# A Nanobody Against ATP Phosphoribosyltransferase

The target, ATP phosphoribosyltransferase from Dikarya (possibly a single domain): MASSLRRFTLVFYVPPASAAACKAAIFKAGAGRYPGPGGYTECAWQTSGTGQFRPGDAANPAIGKVGELEETPEVRVETLIVGEDTTRNAVAALKEAHPYEEVPYQVYRVEDF

The starting binder, a 121-residue nanobody: QVQLQESGGGLVQPGGSLRLSCAASGFTLYDYLMSWVRQAPGKGLEVVSDIAFGTDSTYYADSVRGRFTISRDNAKNTLYLQMNSLKPEDTAVYYCAKTKGSYGFDPFGYRGPGTQVTVSS

Modelled complex:
């Protein structure tokens, strides 16, 4: 059986001001390219929403108040990535462009039907 | 050592303008997503505006869009918020915040002590 490339969906969350830079970085790394003769690139879906978190005891005291639920505007971005190596490169590019030290993202494997 | 110091708040009548400043030390302001956040009496924190690191891309809350402008002066390592057409509902303590990016998605990792803005007749 000829090797077929695995397909993945990358999902991440980012402050709205940084969404364009993160998308540009992952697209340059090969995310958002659909296979086939149409050659579509820079493909993504996004939606604006509200992220929430509660800072724990190890959080910096200058950050809001420890133990209080905080909310912030965020954009959820999702995009298709073909191939494991491309996915690894795209995740690395995302981490470099993303304003958070710990980047909120998930990678899902896409089934072929 | 990260330090942020807000200034420029005060008492102003509705329709007036103020320019807030945030002097940053211990880090290069351009390298981080920077935010203005506010806390009105009895309310939680509201992100007013962001400016992305490495670019001039911005975000504004719907409540201030068209009235407030975030900017920065990288040579002075200073963040600004120009507030025009001020309304009583803009009354709050305004904080300048630097993202820490710690686990928990905490965009307000460091902030200054804040500056009071009061919009009242």
């Amino acid at each position: 059986m000829a090797s077929s490339l695995r397909r993945f969906t990358l999902v991440f969350y980012v402050p709205p001001a940084s969404a364009a830079a993160c998308k540009a970085a992952i697209f340059k790394a090969g995310a958002g390219r659909y296979p086939g003769p149409g050659g579509y690139t820079e493909c993504a879906w996004q939606t604006s929403g509200t992220g929430q978190f509660r800072p724990g005891d190890a959080a910096n005291p200058a950050i809001g108040k420890v133990g209080e639920l905080e909310e912030t505007p965020e954009v959820r971005v999702e995009t298709l990535i073909v191939g494991e190596d491309t996915t690894r490169n795209a995740v690395a590019a995302l981490k470099e462009a993303h304003p958070y030290e710990e980047v909120p993202y998930q990678v899902y494997r896409v089934e072929d039907f | 050592q990260v330090q942020l110091q807000e200034s420029g708040g005060g008492l102003v009548q509705p329709g007036g303008s103020l320019r807030l400043s945030c002097a940053a030390s211990g880090f290069t302001l351009y390298d981080y997503l920077m935010s203005w956040v506010r806390q009105a009496p009895g309310k939680g924190l509201e992100v007013v505006s962001d400016i992305a690191f490495g670019t001039d891309s911005t975000y504004y809350a719907d409540s201030v869009r068209g009235r407030f402008t975030i900017s920065r002066d990288n040579a002075k390592n200073t963040l600004y918020l120009q507030m025009n057409s001020l309304k009583p509902e803009d009354t709050a303590v305004y904080y300048c915040a630097k993202t820490k990016g710690s686990y928990g998605f905490d965009p307000f990792g460091y902030r200054g002590p804040g500056t009071q803005v009061t919009v009242s007749s």

The site combines helices, strands and loops. Binder L33, in the first complementarity-determining region (CDR1), rests on target loop residues P15 and P99. CDR2 meets the target helices bearing A17 and A97, while framework residues V47 and R111 touch target P73 and A62, respectively. Numbering is sequential along each chain and follows no antibody scheme.

Each round compares one mutation with the incumbent, the best design so far. All structures and outcomes are computed predictions, untested by experiment.

## CDR2 and the Helix End

Round 1 makes F53K, replacing a binder ring that lies against target A97, H98 and P99. Calculations indicate that the mutation favors complex formation, and it is carried forward. The lysine still touches A97 and P99 and adds hydrogen bonds to the target backbone at E96 and H98. Carbonyls near a helix end often lack partners, which may explain why an ammonium group suits this spot.

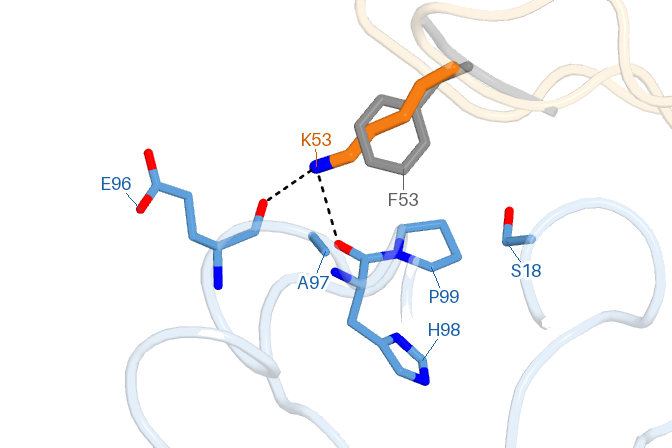
F53K beside target E96, A97, H98 and P99, with the old side chain gray, the new one orange and target residues blue. Dashes in these pictures mark polar contacts in a single prediction; the description keeps to bonds found in a majority of the models.

## CDR3 and the Target's Aromatic Residues

Round 2 makes D106R at an aspartate that only grazes target F53. With this mutation, the complex is predicted to form more readily, so the incumbent now carries F53K/D106R. The arginine lies against target P15, T72 and Y100, probably thanks to its longer reach. Elsewhere, binder Y95 meets target I63, binder K100 gains packing and a backbone hydrogen bond with target E101, and binder P107 loses its packing on target F53.

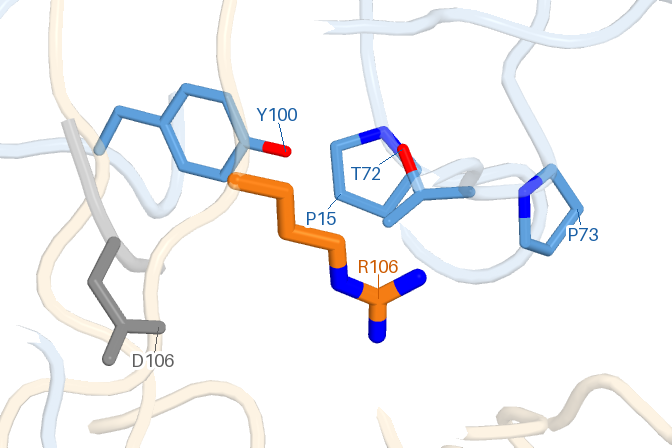
D106R near target P15, T72 and Y100, with the old binder laid onto the new pose.

Round 3, R106Y, exchanges that arginine, on target P15, T72 and Y100, for an aromatic residue. Relative to the incumbent, it seems to disfavor complex formation in the model, and arginine stays. The tyrosine turns to target F53 and P55, while binder P107 meets target F53 and Y100. These contacts apparently cannot replace the arginine's.

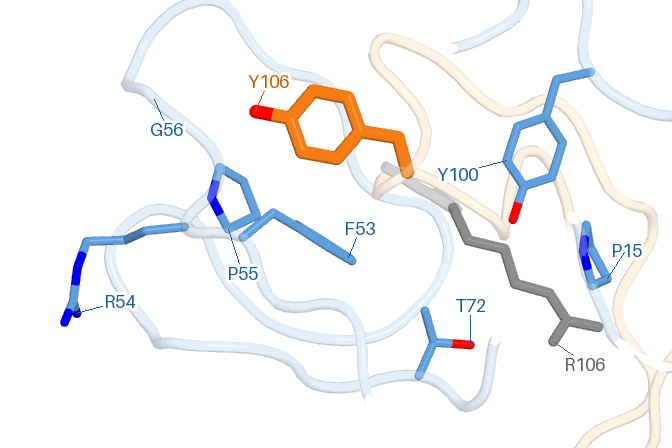
R106Y with target P15, F53, P55, T72 and Y100.

Round 4 makes S102P, where the serine lightly brushes target Y100 and E102. The variant is predicted to bind about as well as the incumbent and is not adopted. The pose shifts: proline meets target F53 and Y100, and binder Y103 and F105 reach target F53 and A59, respectively. However, binder G101 loses its hydrogen bond to target E102, and binder R106 leaves target P15 and Y100. Gains and losses plausibly cancel.

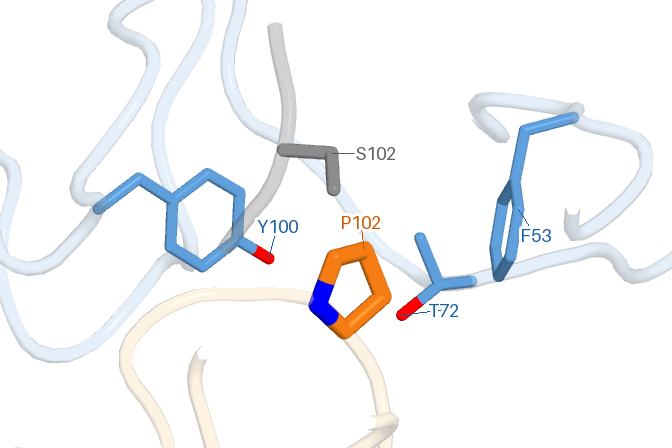
S102P near target F53, T72 and Y100, with the old binder laid onto the new pose.

Round 5, R106M, returns to the arginine spanning target P15, T72 and Y100. With methionine there, engagement is expected to be impaired, and the incumbent stands. Methionine settles on target F53, and the backbone bond between binder K100 and target E101 disappears. A long, flexible side chain alone seems insufficient.

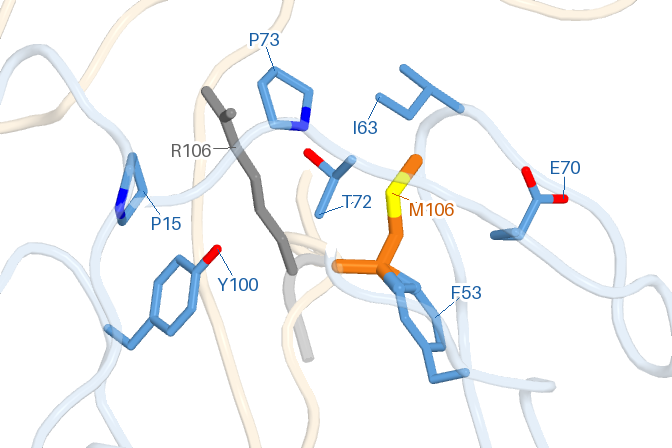
R106M with target P15, F53, T72 and Y100.

## CDR1 and CDR2 Around Target P15 to S18

Round 6 makes L33F at the leucine resting on target P15 and P99. Calculations indicate that it strongly disfavors complex formation, so leucine remains. The ring keeps both contacts and adds target A17 and S18, but binder Y59 loses its hold on A17. The extra bulk may crowd a closely fitted patch.

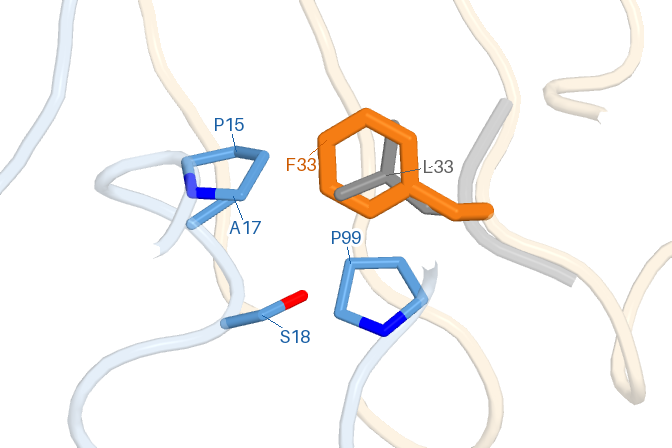
L33F among target P15, A17, S18 and P99.

Round 7, Y59D, replaces a tyrosine covering target P16, A17 and P73. The complex is predicted to form much less readily, and the mutation is dropped. Aspartate retains only P16 and A17, and framework V47 and Y95 separate from target P73 and I63, respectively. A short, charged side chain is probably a poor cover for this nonpolar surface.

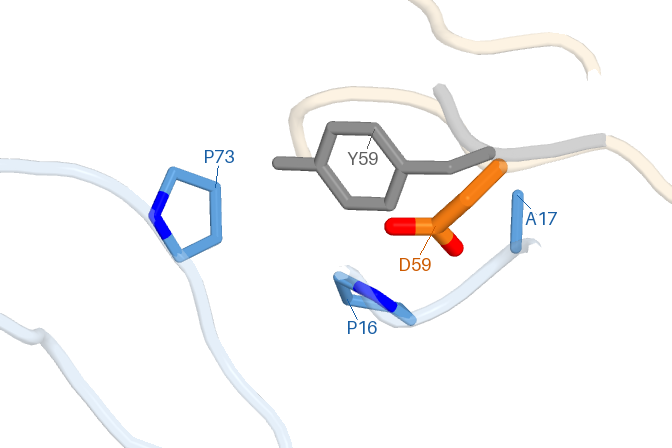
Y59D facing target P16, A17 and P73.

## The CDR3 Backbone and Ring Contact

Round 8 makes G101Y at a glycine whose backbone hydrogen-bonds to that of target E102. The variant is predicted to bind worse than the incumbent and is set aside. Tyrosine touches target Y100 and E101, but the backbone bonds from binder positions 100 and 101 vanish. Binder F105 also leaves target F53, and binder R106 leaves target P15. Glycine may be what lets the two backbones approach closely.

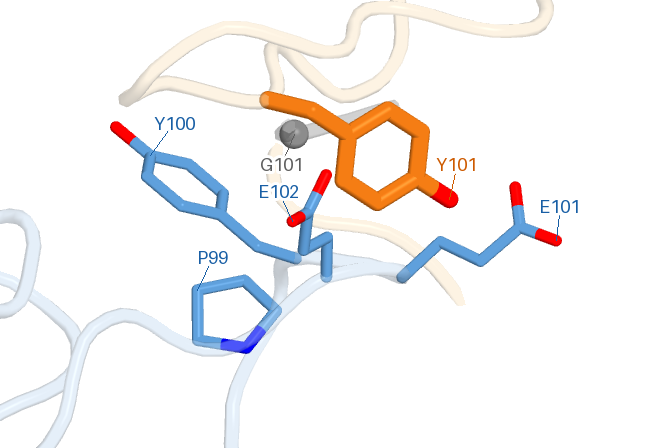
G101Y alongside target P99, Y100, E101 and E102.

Round 9, F105M, alters the binder ring that lies on target F53. Predicted engagement is impaired, so phenylalanine stays. Methionine touches the same residue, and the contacts alone do not explain the difference.

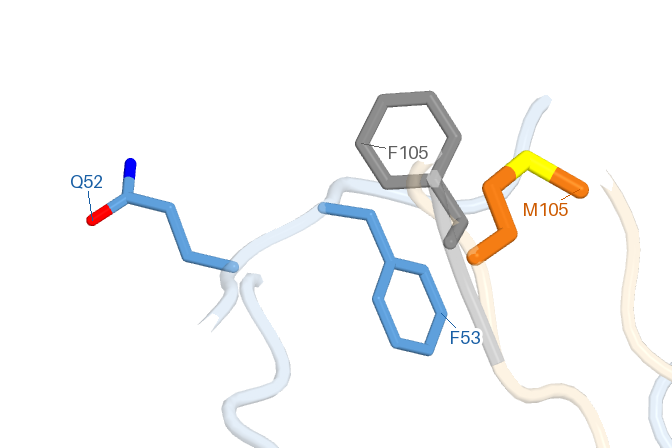
F105M next to target Q52 and F53.

## CDR2 Opposite Target A17

Round 10 makes D50V at an aspartate in only marginal contact with target P15 and A17. Calculations indicate that complex formation is strongly disfavored, and aspartate is retained. The variant cannot be placed reliably on the target, so its contacts offer no explanation.

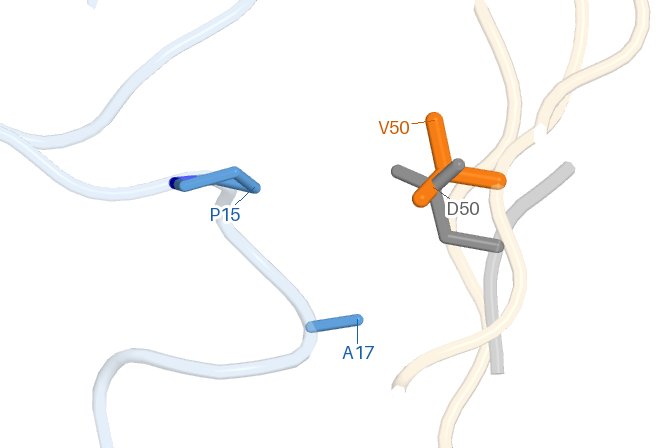
D50V with target P15 and A17.

Round 11, S57V, changes a serine that just skims target A17. With valine, the complex is expected to form less readily, leaving the incumbent in place. Valine rests against A17, but binder G101 loses its backbone bond to target E102. How the effect reaches CDR3 is unclear.

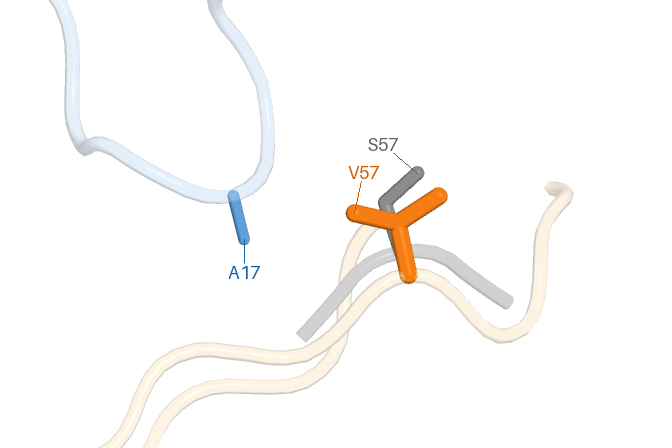
S57V opposite target A17.

## The Returning Arm of CDR3

Round 12 makes P107G, removing a proline that scarcely reaches target F53. Relative to the incumbent, it seems to favor complex formation in the model, and it joins F53K/D106R. Glycine makes no lasting target contact, so the benefit is presumably indirect. A freer backbone may help neighboring residues settle.

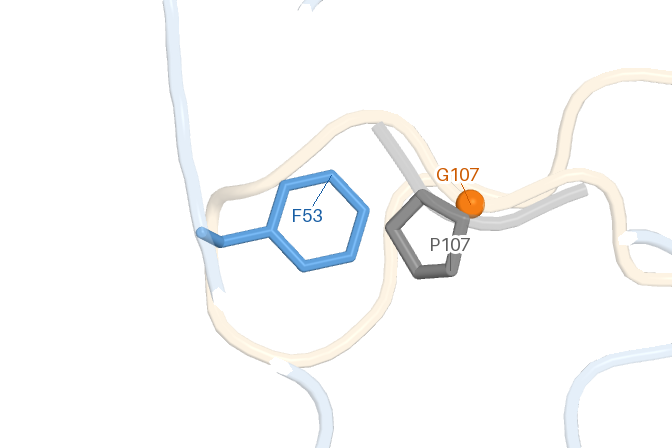
P107G near target F53.

Round 13, R106K, replaces an arginine that touches target P15, T72 and Y100 and now also has a backbone hydrogen bond with Y100. The variant is predicted to bind worse, and arginine is kept. Lysine finds no stable partner, and binder K100 loses its packing on target E101. Positive charge alone appears inadequate: given the tyrosine and methionine results, arginine's flat guanidinium group on a long stalk probably matters.

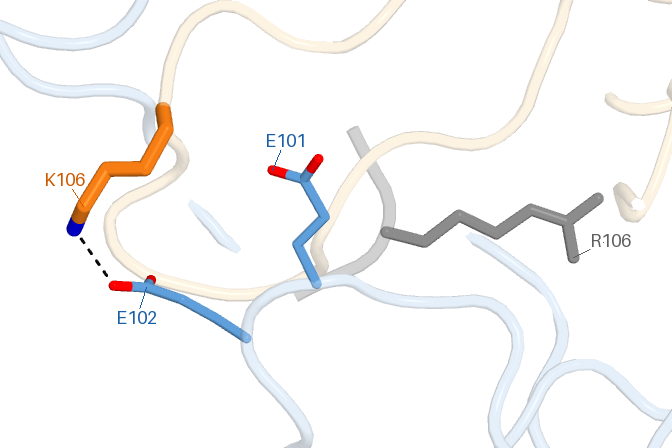
R106K with target E101 and E102, the old binder laid onto the new pose.

## Side Chains Facing Target A17, Y100 and F53

Round 14 makes D50L, where the aspartate now only brushes target A17. Engagement is expected to be impaired, and the mutation is dropped. Leucine grazes target P15, P16 and A17, and binder S102 gains a hydrogen bond to target E102. However, binder T99, F105 and R106 lose target Y100, F53 and P15, respectively. Since both nonpolar replacements fare poorly, aspartate may support the binder's own loop arrangement.

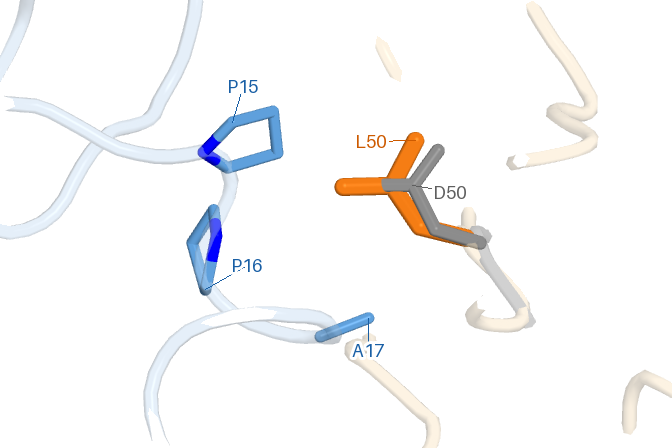
D50L beside target P15, P16 and A17.

Round 15, T99F, enlarges a threonine that sits against target Y100. Calculations indicate that this disfavors complex formation, so threonine remains. The ring gives up Y100 and hardly reaches target I63, although binder R106 gains a hydrogen bond to target T72. The space beside Y100 may suit only a compact residue.

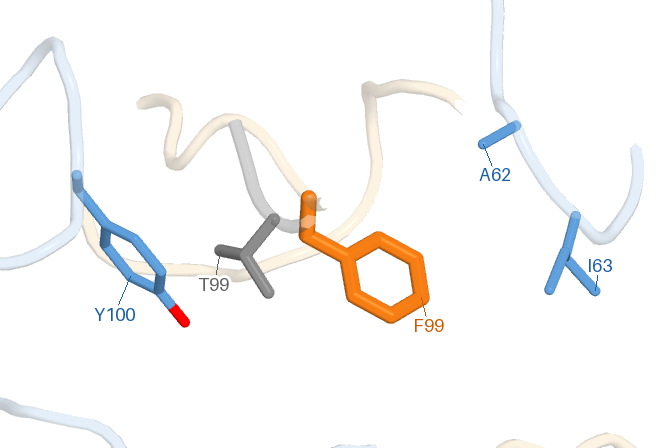
T99F with target A62, I63 and Y100.

Round 16 makes S57T at the serine skimming target A17. The complex is predicted to form about as readily, and the incumbent is unchanged. Threonine rests on A17, as valine does. Because the two are similar in shape, the hydroxyl shared with serine may be why threonine is better tolerated.

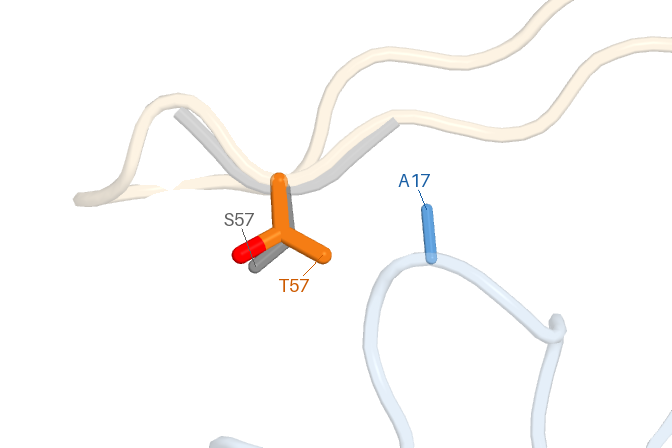
S57T opposite target A17.

Round 17, F105E, puts an acid in place of the ring lying on target F53. The variant is predicted to bind worse than the incumbent and is not kept. Glutamate holds no persistent target contact, plausibly because its charge prefers water to an aromatic face.

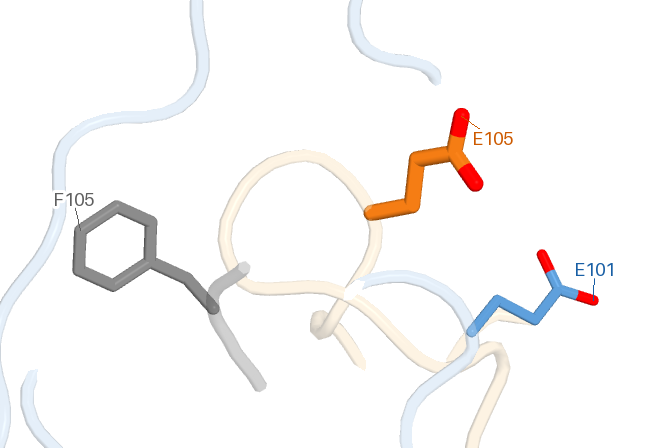
F105E with target E101, the old binder laid onto the new pose.

## The Whole Interface

The best design overall carries F53K/D106R/P107G: QVQLQESGGGLVQPGGSLRLSCAASGFTLYDYLMSWVRQAPGKGLEVVSDIAKGTDSTYYADSVRGRFTISRDNAKNTLYLQMNSLKPEDTAVYYCAKTKGSYGFRGFGYRGPGTQVTVSS

It is predicted to bind far better than the starting design, with moderate confidence in the modelled interface.

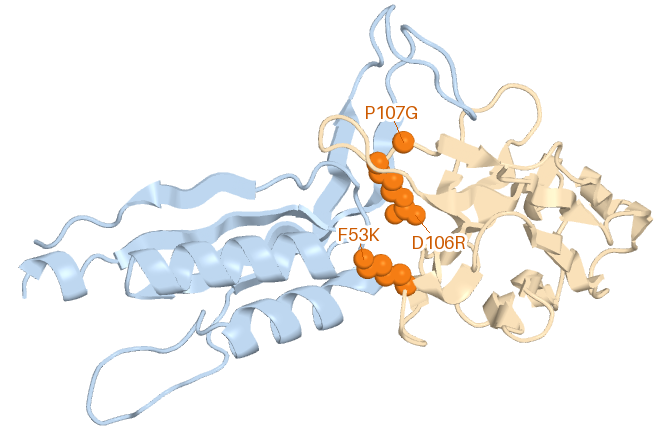
The final complex, with the target pale blue, the binder pale orange and the side chains changed by F53K/D106R/P107G as orange spheres.

The predictions favor a binder that covers the target's proline-rich patch with fitted, largely nonpolar side chains, leucine at binder position 33 and tyrosine at 59. They favor lysine at 53 to bond with the target backbone at E96 and H98, and arginine at 106 to span target P15, T72 and Y100. In CDR3, they prefer compact T99, aromatic F105, and glycines at 101 and 107, with the loop's backbone hydrogen-bonded to target E101 and E102. Binder position 50 does best as aspartate, and 57 as serine or threonine.

The predictions argue against bulky rings at binder positions 33, 99 and 101, acids at 59 and 105, nonpolar replacements at 50 and 57, and even conservative substitution of R106. Added contacts seldom help here when they come at the cost of the backbone pairing or the existing packing.